Scientist: The target is a peptidylprolyl isomerase from Ochrophyta: MAPKTVTDKVIFAIRELKDFRGSSRQAIAKYLKSEFGFQNPAQLKKVFKAAVIKGLLVQNGQSFKVKGEEYEDTSPKVTIEELVEGDGDFASHGDLVEMSYVGKLDSGHTFDSAKSFKFTLGAGDVIKGWDQGIDGMRVGGERKLVVPSSLGYGQKGSKPDIPPGATLHFKVRLISKE

The starting design is a 66-residue minibinder: MKTPEELAKIVADYYDKYYKEGKLPRVFIIDYAVYKRFLKGEYNDERDERLLRQFAEKIEEYEKEQ

Computed backbone of the complex, before any changes:
């Protein structure tokens, strides 16, 4: 059914965007411009406010959902297997962590390893799968991480060792944190 | 102890070697974007210098095994 009102277009946009976190004002505005030729920020702001008051949309921070609708989280995630829990403190974003690790491809080829490597967790100093998969480890702990390519080296890969779209397998140990 | 400039040269020479051979450098866990920042001489804090030092040490270890 083609939406007629700006409110209906907003609801339609949210349903088409399917963002599990909710759709931002910016994402909805972009959709309305591209799909309906609508470009009136002042009216749109009023429509959001009225729709929330009427109970058609639910607002969470900067994002909106259609009331009663949820969408699946399809974002890529690291698969984590806890091998050893450890007994020390938990690592969190901002900590300087020291890791030992072995990284392998699906083929079993080892592309990288180290007995000691230090980095700031959550700072983007390493592939995204590490910032995600190491968060919350305890000192003395060990994990197996299966890192999908979108959280590793992507469709581009990294020659010579990492082919396009490669899944990465790590065994990691958290040695210390500061 | 090597200076950040000396470490950056080790990293730069490593990548130049492989580019001259028509190859890409061996991949390490460190994000490649961080490497490009180091090539521009952008190692302005303790975090960057720590990564640069470890990167250079990793390269030296790897090349010794060749």
């Amino acid at each position: 059914m083609a939406p007629k009102t700006v409110t209906d277009k907003v609801i339609f946009a949210i349903r088409e965007l399917k963002d599990f976190r909710g759709s931002s004002r910016q994402a909805i505005a972009k959709y309305l411009k591209s799909e309906f030729g609508f470009q009136n920020p002042a009216q749109l702001k009023k429509v959001f406010k009225a729709a929330v008051i009427k109970g058609l949309l639910v607002q969470n921070g900067q994002s909106f959902k259609v009331k009663g609708e949820e969408y699946e989280d399809t974002s890529p995630k690291v698969t984590i297997e806890e091998l050893v829990e450890g007994d020390g403190d938990f690592a969190s974003h901002g900590d300087l962590v020291e890791m030992s690790y072995v990284g392998k491809l699906d083929s079993g080829h080892t592309f990288d390893s180290a007995k000691s490597f230090k980095f700031t967790l959550g700072a983007g100093d390493v592939i995204k799968g590490w910032d995600q998969g190491i968060d919350g480890m305890r000192v003395g702990g060990e994990r197996k991480l299966v890192v999908p390519s979108s959280l590793g080296y992507g469709q581009k890969g990294s020659k010579p060792d990492i082919p396009p779209g490669a899944t990465l397998h790590f065994k990691v140990r958290l040695i210390s944190k500061e | 102890m090597k200076t950040p400039e000396e470490l950056a040269k080790i990293v730069a020479d490593y990548y130049d070697k492989y580019y001259k051979e028509g190859k890409l450098p061996r991949v390490f866990i460190i994000d490649y974007a961080v490497y490009k920042r180091f090539l521009k001489g952008e190692y302005n804090d303790e975090r960057d210098e720590r990564l640069l030092r470890q990167f250079a040490e990793k390269i030296e270890e790897y090349e010794k095994e060749q």

Where does it sit?

Colleague: A binder loop reaches among the target's Y101, F117, I127, W130 and F170, beside the target loop spanning K156 to I162. The binder's third helix lies along target residues L96, F117, K118 and T120. Every structure and outcome here is a computed prediction, plausible but untested. Each candidate carries a few binder swaps and is compared with the template, the best design so far.

Scientist: Would the loop swaps F28→N and D31→W be a step backward?

Colleague: Yes, predicted binding worsens. N28 keeps the backbone hydrogen bond to the target's Y153, but W31 trades a backbone bond with the target's D125 for contact with F117. The bulky ring may displace the loop, though both swaps could contribute.

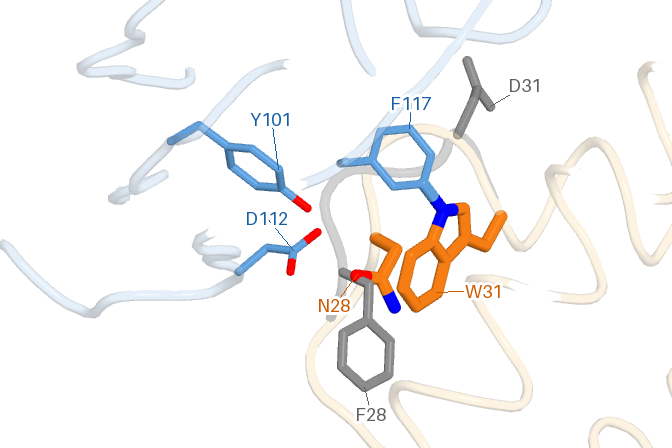
D31→W and F28→N near target Y101, D112 and F117, with the old binder overlaid on the new pose, old side chains gray, new ones orange and target residues blue. These views use one predicted model apiece and draw its polar contacts as dashes; a bond that most other predictions lack is treated as absent in the text.

Scientist: True or false: I30→L in the loop, V34→I in helix 2 and R50→Q in helix 3 would boost affinity.

Colleague: False; predicted affinity drops. L30 only grazes the target's D125, while I34 presses against it. Q50 bonds to the target's K118 backbone but abandons L96, perhaps because glutamine offers less hydrocarbon than arginine. The binder's L24 and V27 also lose contacts.

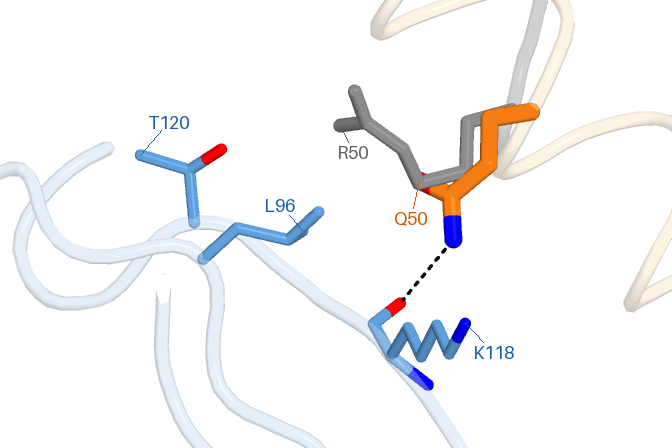
R50→Q beside target L96, K118 and T120.

Scientist: How do L24→Q and R26→L in the loop, with E65→K in helix 3, alter recognition?

Colleague: Predicted recognition improves, making this the template. The swapped residues' contacts don't explain it: Q24 only brushes the target, K65 stays clear, and L26 loses arginine's bonds to the target's F111 backbone and D161. The loop may settle better, since binder V27 and F28 now meet target F111 and F117, respectively.

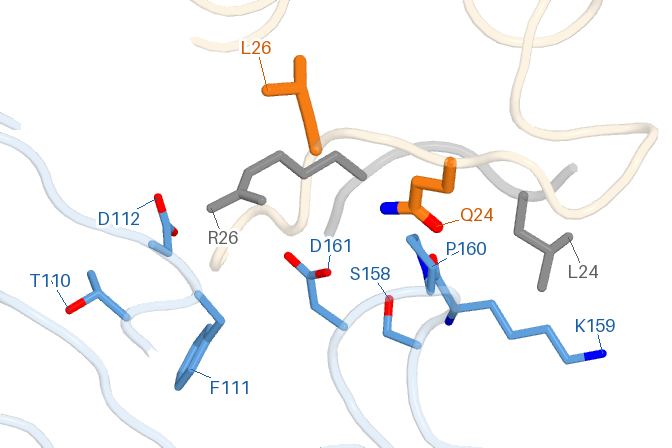
L24→Q and R26→L near target F111, K159 and D161.

Scientist: Are the loop swaps K23→E and Q24→D a gain or a loss?

Colleague: A predicted gain, and both carry forward. These positions previously had little or no contact. Now E23 forms a salt bridge with the target's K159, and D24 with its K156, so complementary charge is a likely reason. The binder's L26 also gains a backbone bond to K159.

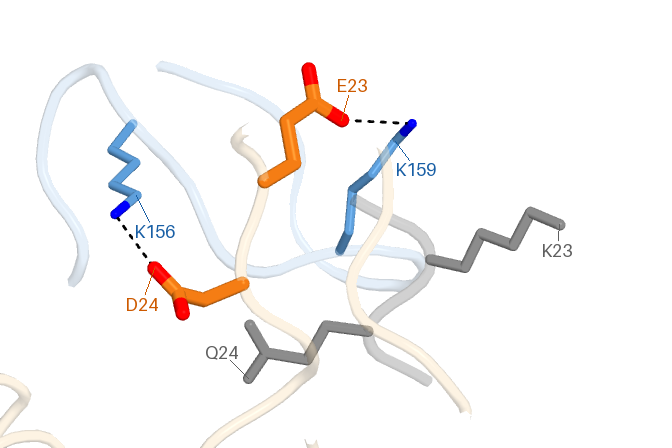
K23→E and Q24→D with target K156 and K159, the old binder overlaid on the new pose.

Scientist: I need a binder at least as good as the template. Does F28→L with K58→R clear that bar?

Colleague: No, it is predicted to fall far short. In helix 3, K58 hydrogen-bonds to the target's Y101 and S113 backbone, pairs with D112 and touches F117. Arginine keeps only the salt bridge, suggesting its broader tip fits poorly. In the loop, L28 also loses phenylalanine's contact with D112.

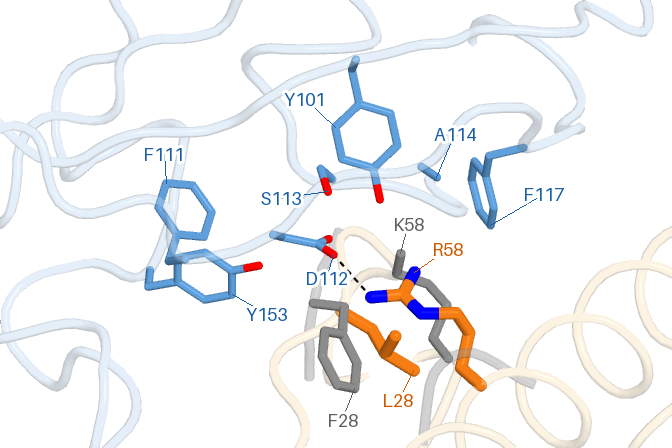
K58→R and F28→L among target Y101, D112, S113, F117 and Y153.

Scientist: Would F28→Y, with Y32→L in helix 2, set the binder back?

Colleague: Yes, predicted binding worsens sharply. Y28 touches the target's F111 and D112 but loses the backbone bond to Y153. Y32 lies against the target's K156 and hydrogen-bonds to it; leucine, lacking a hydroxyl, makes no lasting contact. Either change might unsettle the loop.

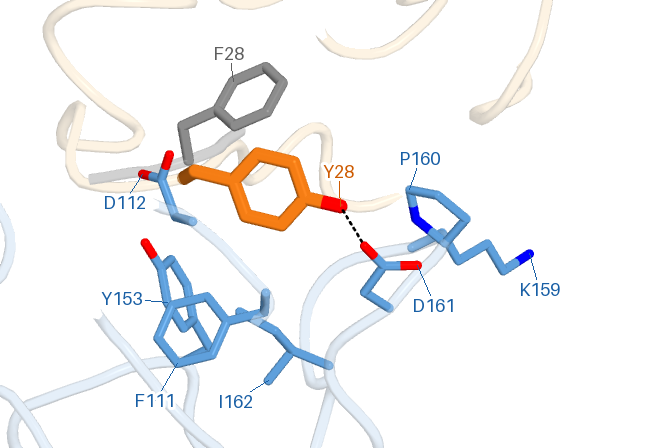
F28→Y near target F111, D112 and Y153.

Scientist: True or false: Y32→E, with R47→K in helix 3, would raise affinity.

Colleague: False; computed affinity goes down. Despite its opposite charge, E32 hardly reaches the target's K156, so tyrosine's ring may matter. K47 keeps the salt bridge to the target's D125 and contact with T120, but fits less closely against D125.

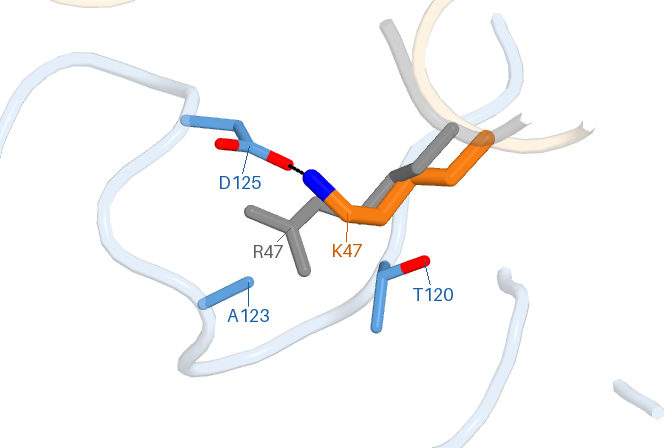
R47→K beside target T120 and D125.

Scientist: What do R47→Q and Q54→K, both in helix 3, do to recognition?

Colleague: Predicted recognition is far worse, and the binder cannot be placed reliably. In the template, R47 pairs with the target's D125, while Q54 lies against F117 and K118 and bonds to the K118 backbone. Losing those anchors, or adding a positive charge beside K118, could be responsible.

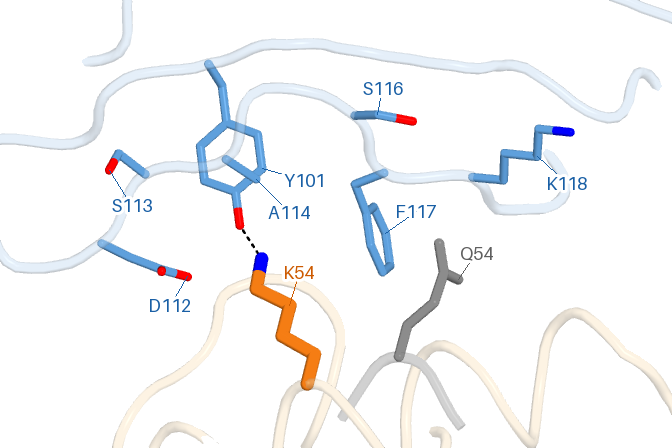
Q54→K near target F117 and K118.

Scientist: Is I29→L with K58→L a gain or a loss?

Colleague: A large predicted loss. In the loop, L29 still occupies the target's hydrophobic pocket, but loses contact with F170 and its backbone bond to D112. L58 keeps only contact with the target's F117, since leucine cannot make lysine's polar bonds. Their separate costs are unknown.

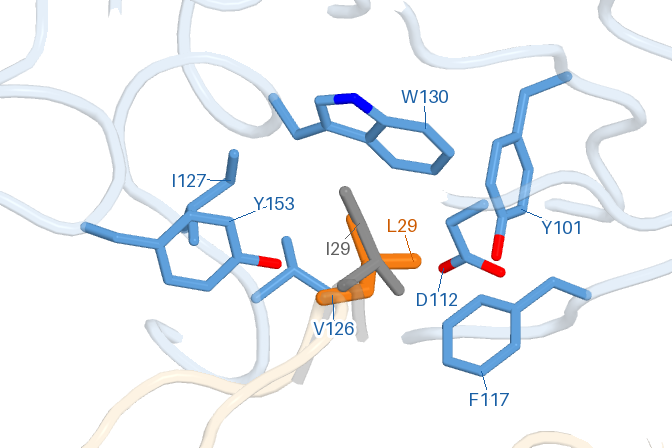
I29→L among target Y101, F117, V126, I127 and W130.

Scientist: Does D24→N with Q54→N at least match the template?

Colleague: No, the prediction is far worse, with no dependable bound arrangement. Neutral N24 cannot keep the salt bridge to the target's K156, and the shorter N54 may not reach the K118 backbone. Both explanations are inferences from the template.

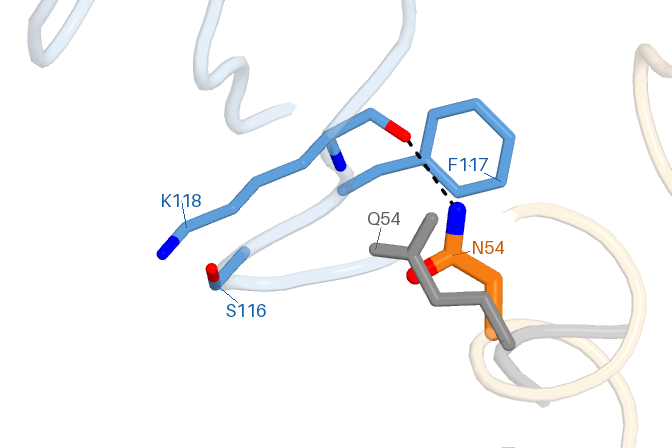
Q54→N beside target S116, F117 and K118.

Scientist: Would D31→S with R50→L be a step backward?

Colleague: No, a predicted step forward, and this becomes the template. S31 keeps the backbone bond to the target's D125 and adds a hydrogen bond to the G124 backbone, while removing a negative charge beside D125. L50 keeps arginine's contacts with the target's L96 and K118 using an uncharged, hydrophobic side chain. The binder's R47 leaves D125 to bond with target T120 and the G94 backbone. Either swap may supply the benefit.

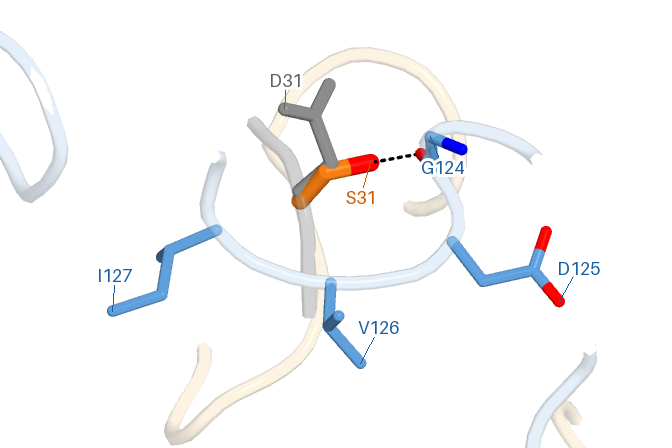
D31→S beside target G124, D125 and V126.

Scientist: True or false: Y19→V in the loop and R53→K in helix 3 would boost affinity.

Colleague: False; predicted affinity falls steeply. Neither position holds a contact before or after, so the effect seems indirect. Binder E23 and L26 lose their bonds to the target's K159, perhaps because Y19 supports the loop's shape.

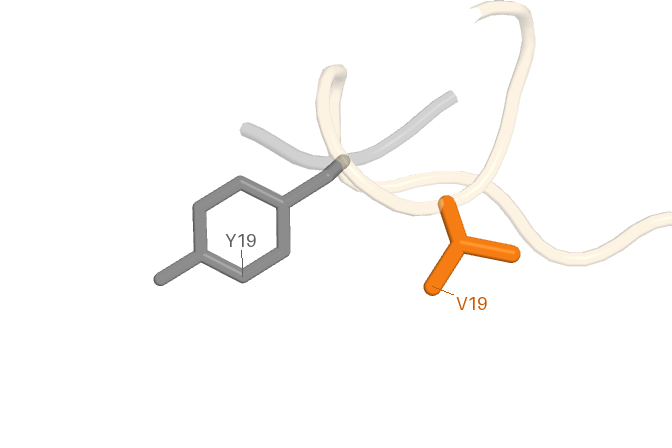
Y19→V, with no target residue close enough to draw.

Scientist: How does the loop swap V27→P, together with R53→K, alter recognition?

Colleague: Predicted recognition is about the same, so the template stays. Valine skims the target's Y153, whereas proline rests against it, and K53 remains out of contact. R53→K seems tolerable here, which casts suspicion on Y19→V in the previous candidate.

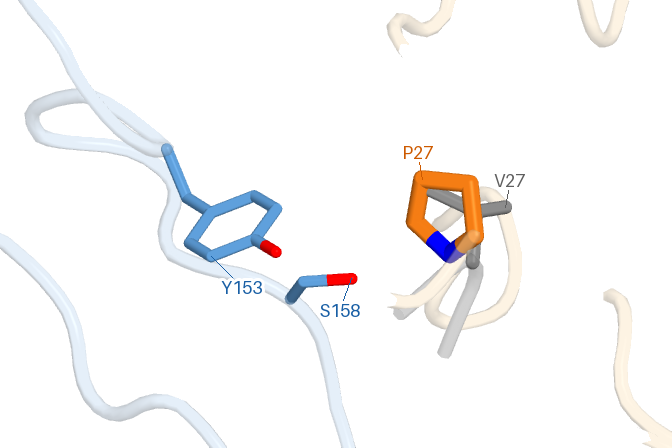
V27→P beside target Y153 and S158.

Scientist: Is E23→D, with Y62→N in helix 3, a gain or a loss?

Colleague: A predicted loss. D23 preserves the salt bridge to the target's K159, while N62 loses only tyrosine's faint contact with target P160 and D161. That explains little, although the binder's I29 also loses its backbone bond to the target's D112.

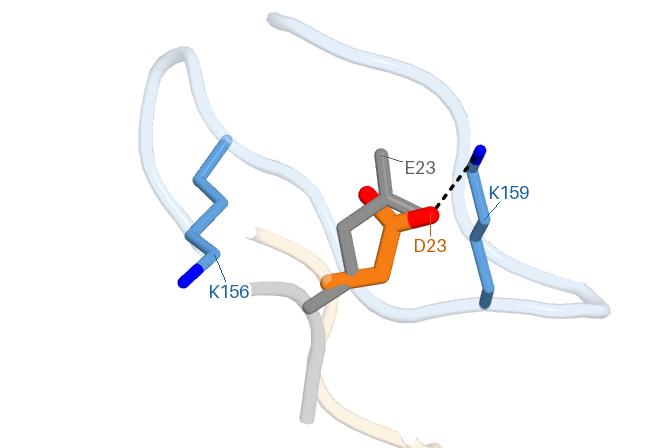
E23→D near target K156 and K159.

Scientist: Is I29→A with K58→Q at least as good as the template?

Colleague: No, it is predicted to be much worse. I29 fills the pocket lined by the target's Y101, F117, V126, I127, W130 and F170. Alanine, probably too small, sits instead by target F111, Y153 and I162. Neutral Q58 also loses lysine's salt bridge and hydrogen bonds.

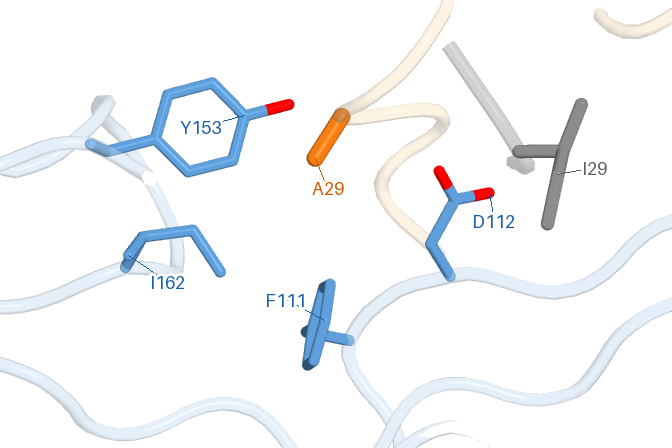
I29→A near target F111, Y153 and I162, the old binder overlaid on the new pose.

Scientist: Which design comes out best?

Colleague: The one carrying K23→E, L24→D, R26→L, D31→S, R50→L and E65→K. It is predicted to bind far better than the start, with a confidently modelled interface: MKTPEELAKIVADYYDKYYKEGEDPLVFIISYAVYKRFLKGEYNDERDELLLRQFAEKIEEYEKKQ

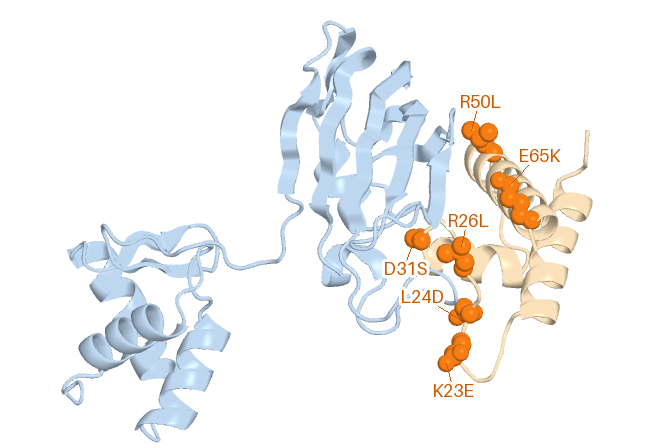
The final complex, with the target pale blue, the binder pale orange and side chains differing from the start as orange spheres.

Scientist: What does this target want from a binder?

Colleague: The predictions favor isoleucine at 29 to fill the hydrophobic pocket, and lysine at 58 to engage the target's Y101, D112 and S113. The binder's loop does well with phenylalanine at 28, a small hydrogen-bonding serine at 31, and acids at 23 and 24 near the target's lysines, although only E23 keeps its salt bridge in the final model. Tyrosine suits 32, where it finally meets target Y153 and S158. Along helix 3, the predictions favor arginine at 47 by the target's T120, leucine at 50 against L96, and glutamine at 54 for the K118 backbone.

They argue against bulk at 31, shrinking 29, and replacing Y19, F28, Y32, Q54 or K58, even with similar residues. Since the swaps all come in groups, these preferences are inferred rather than established one position at a time.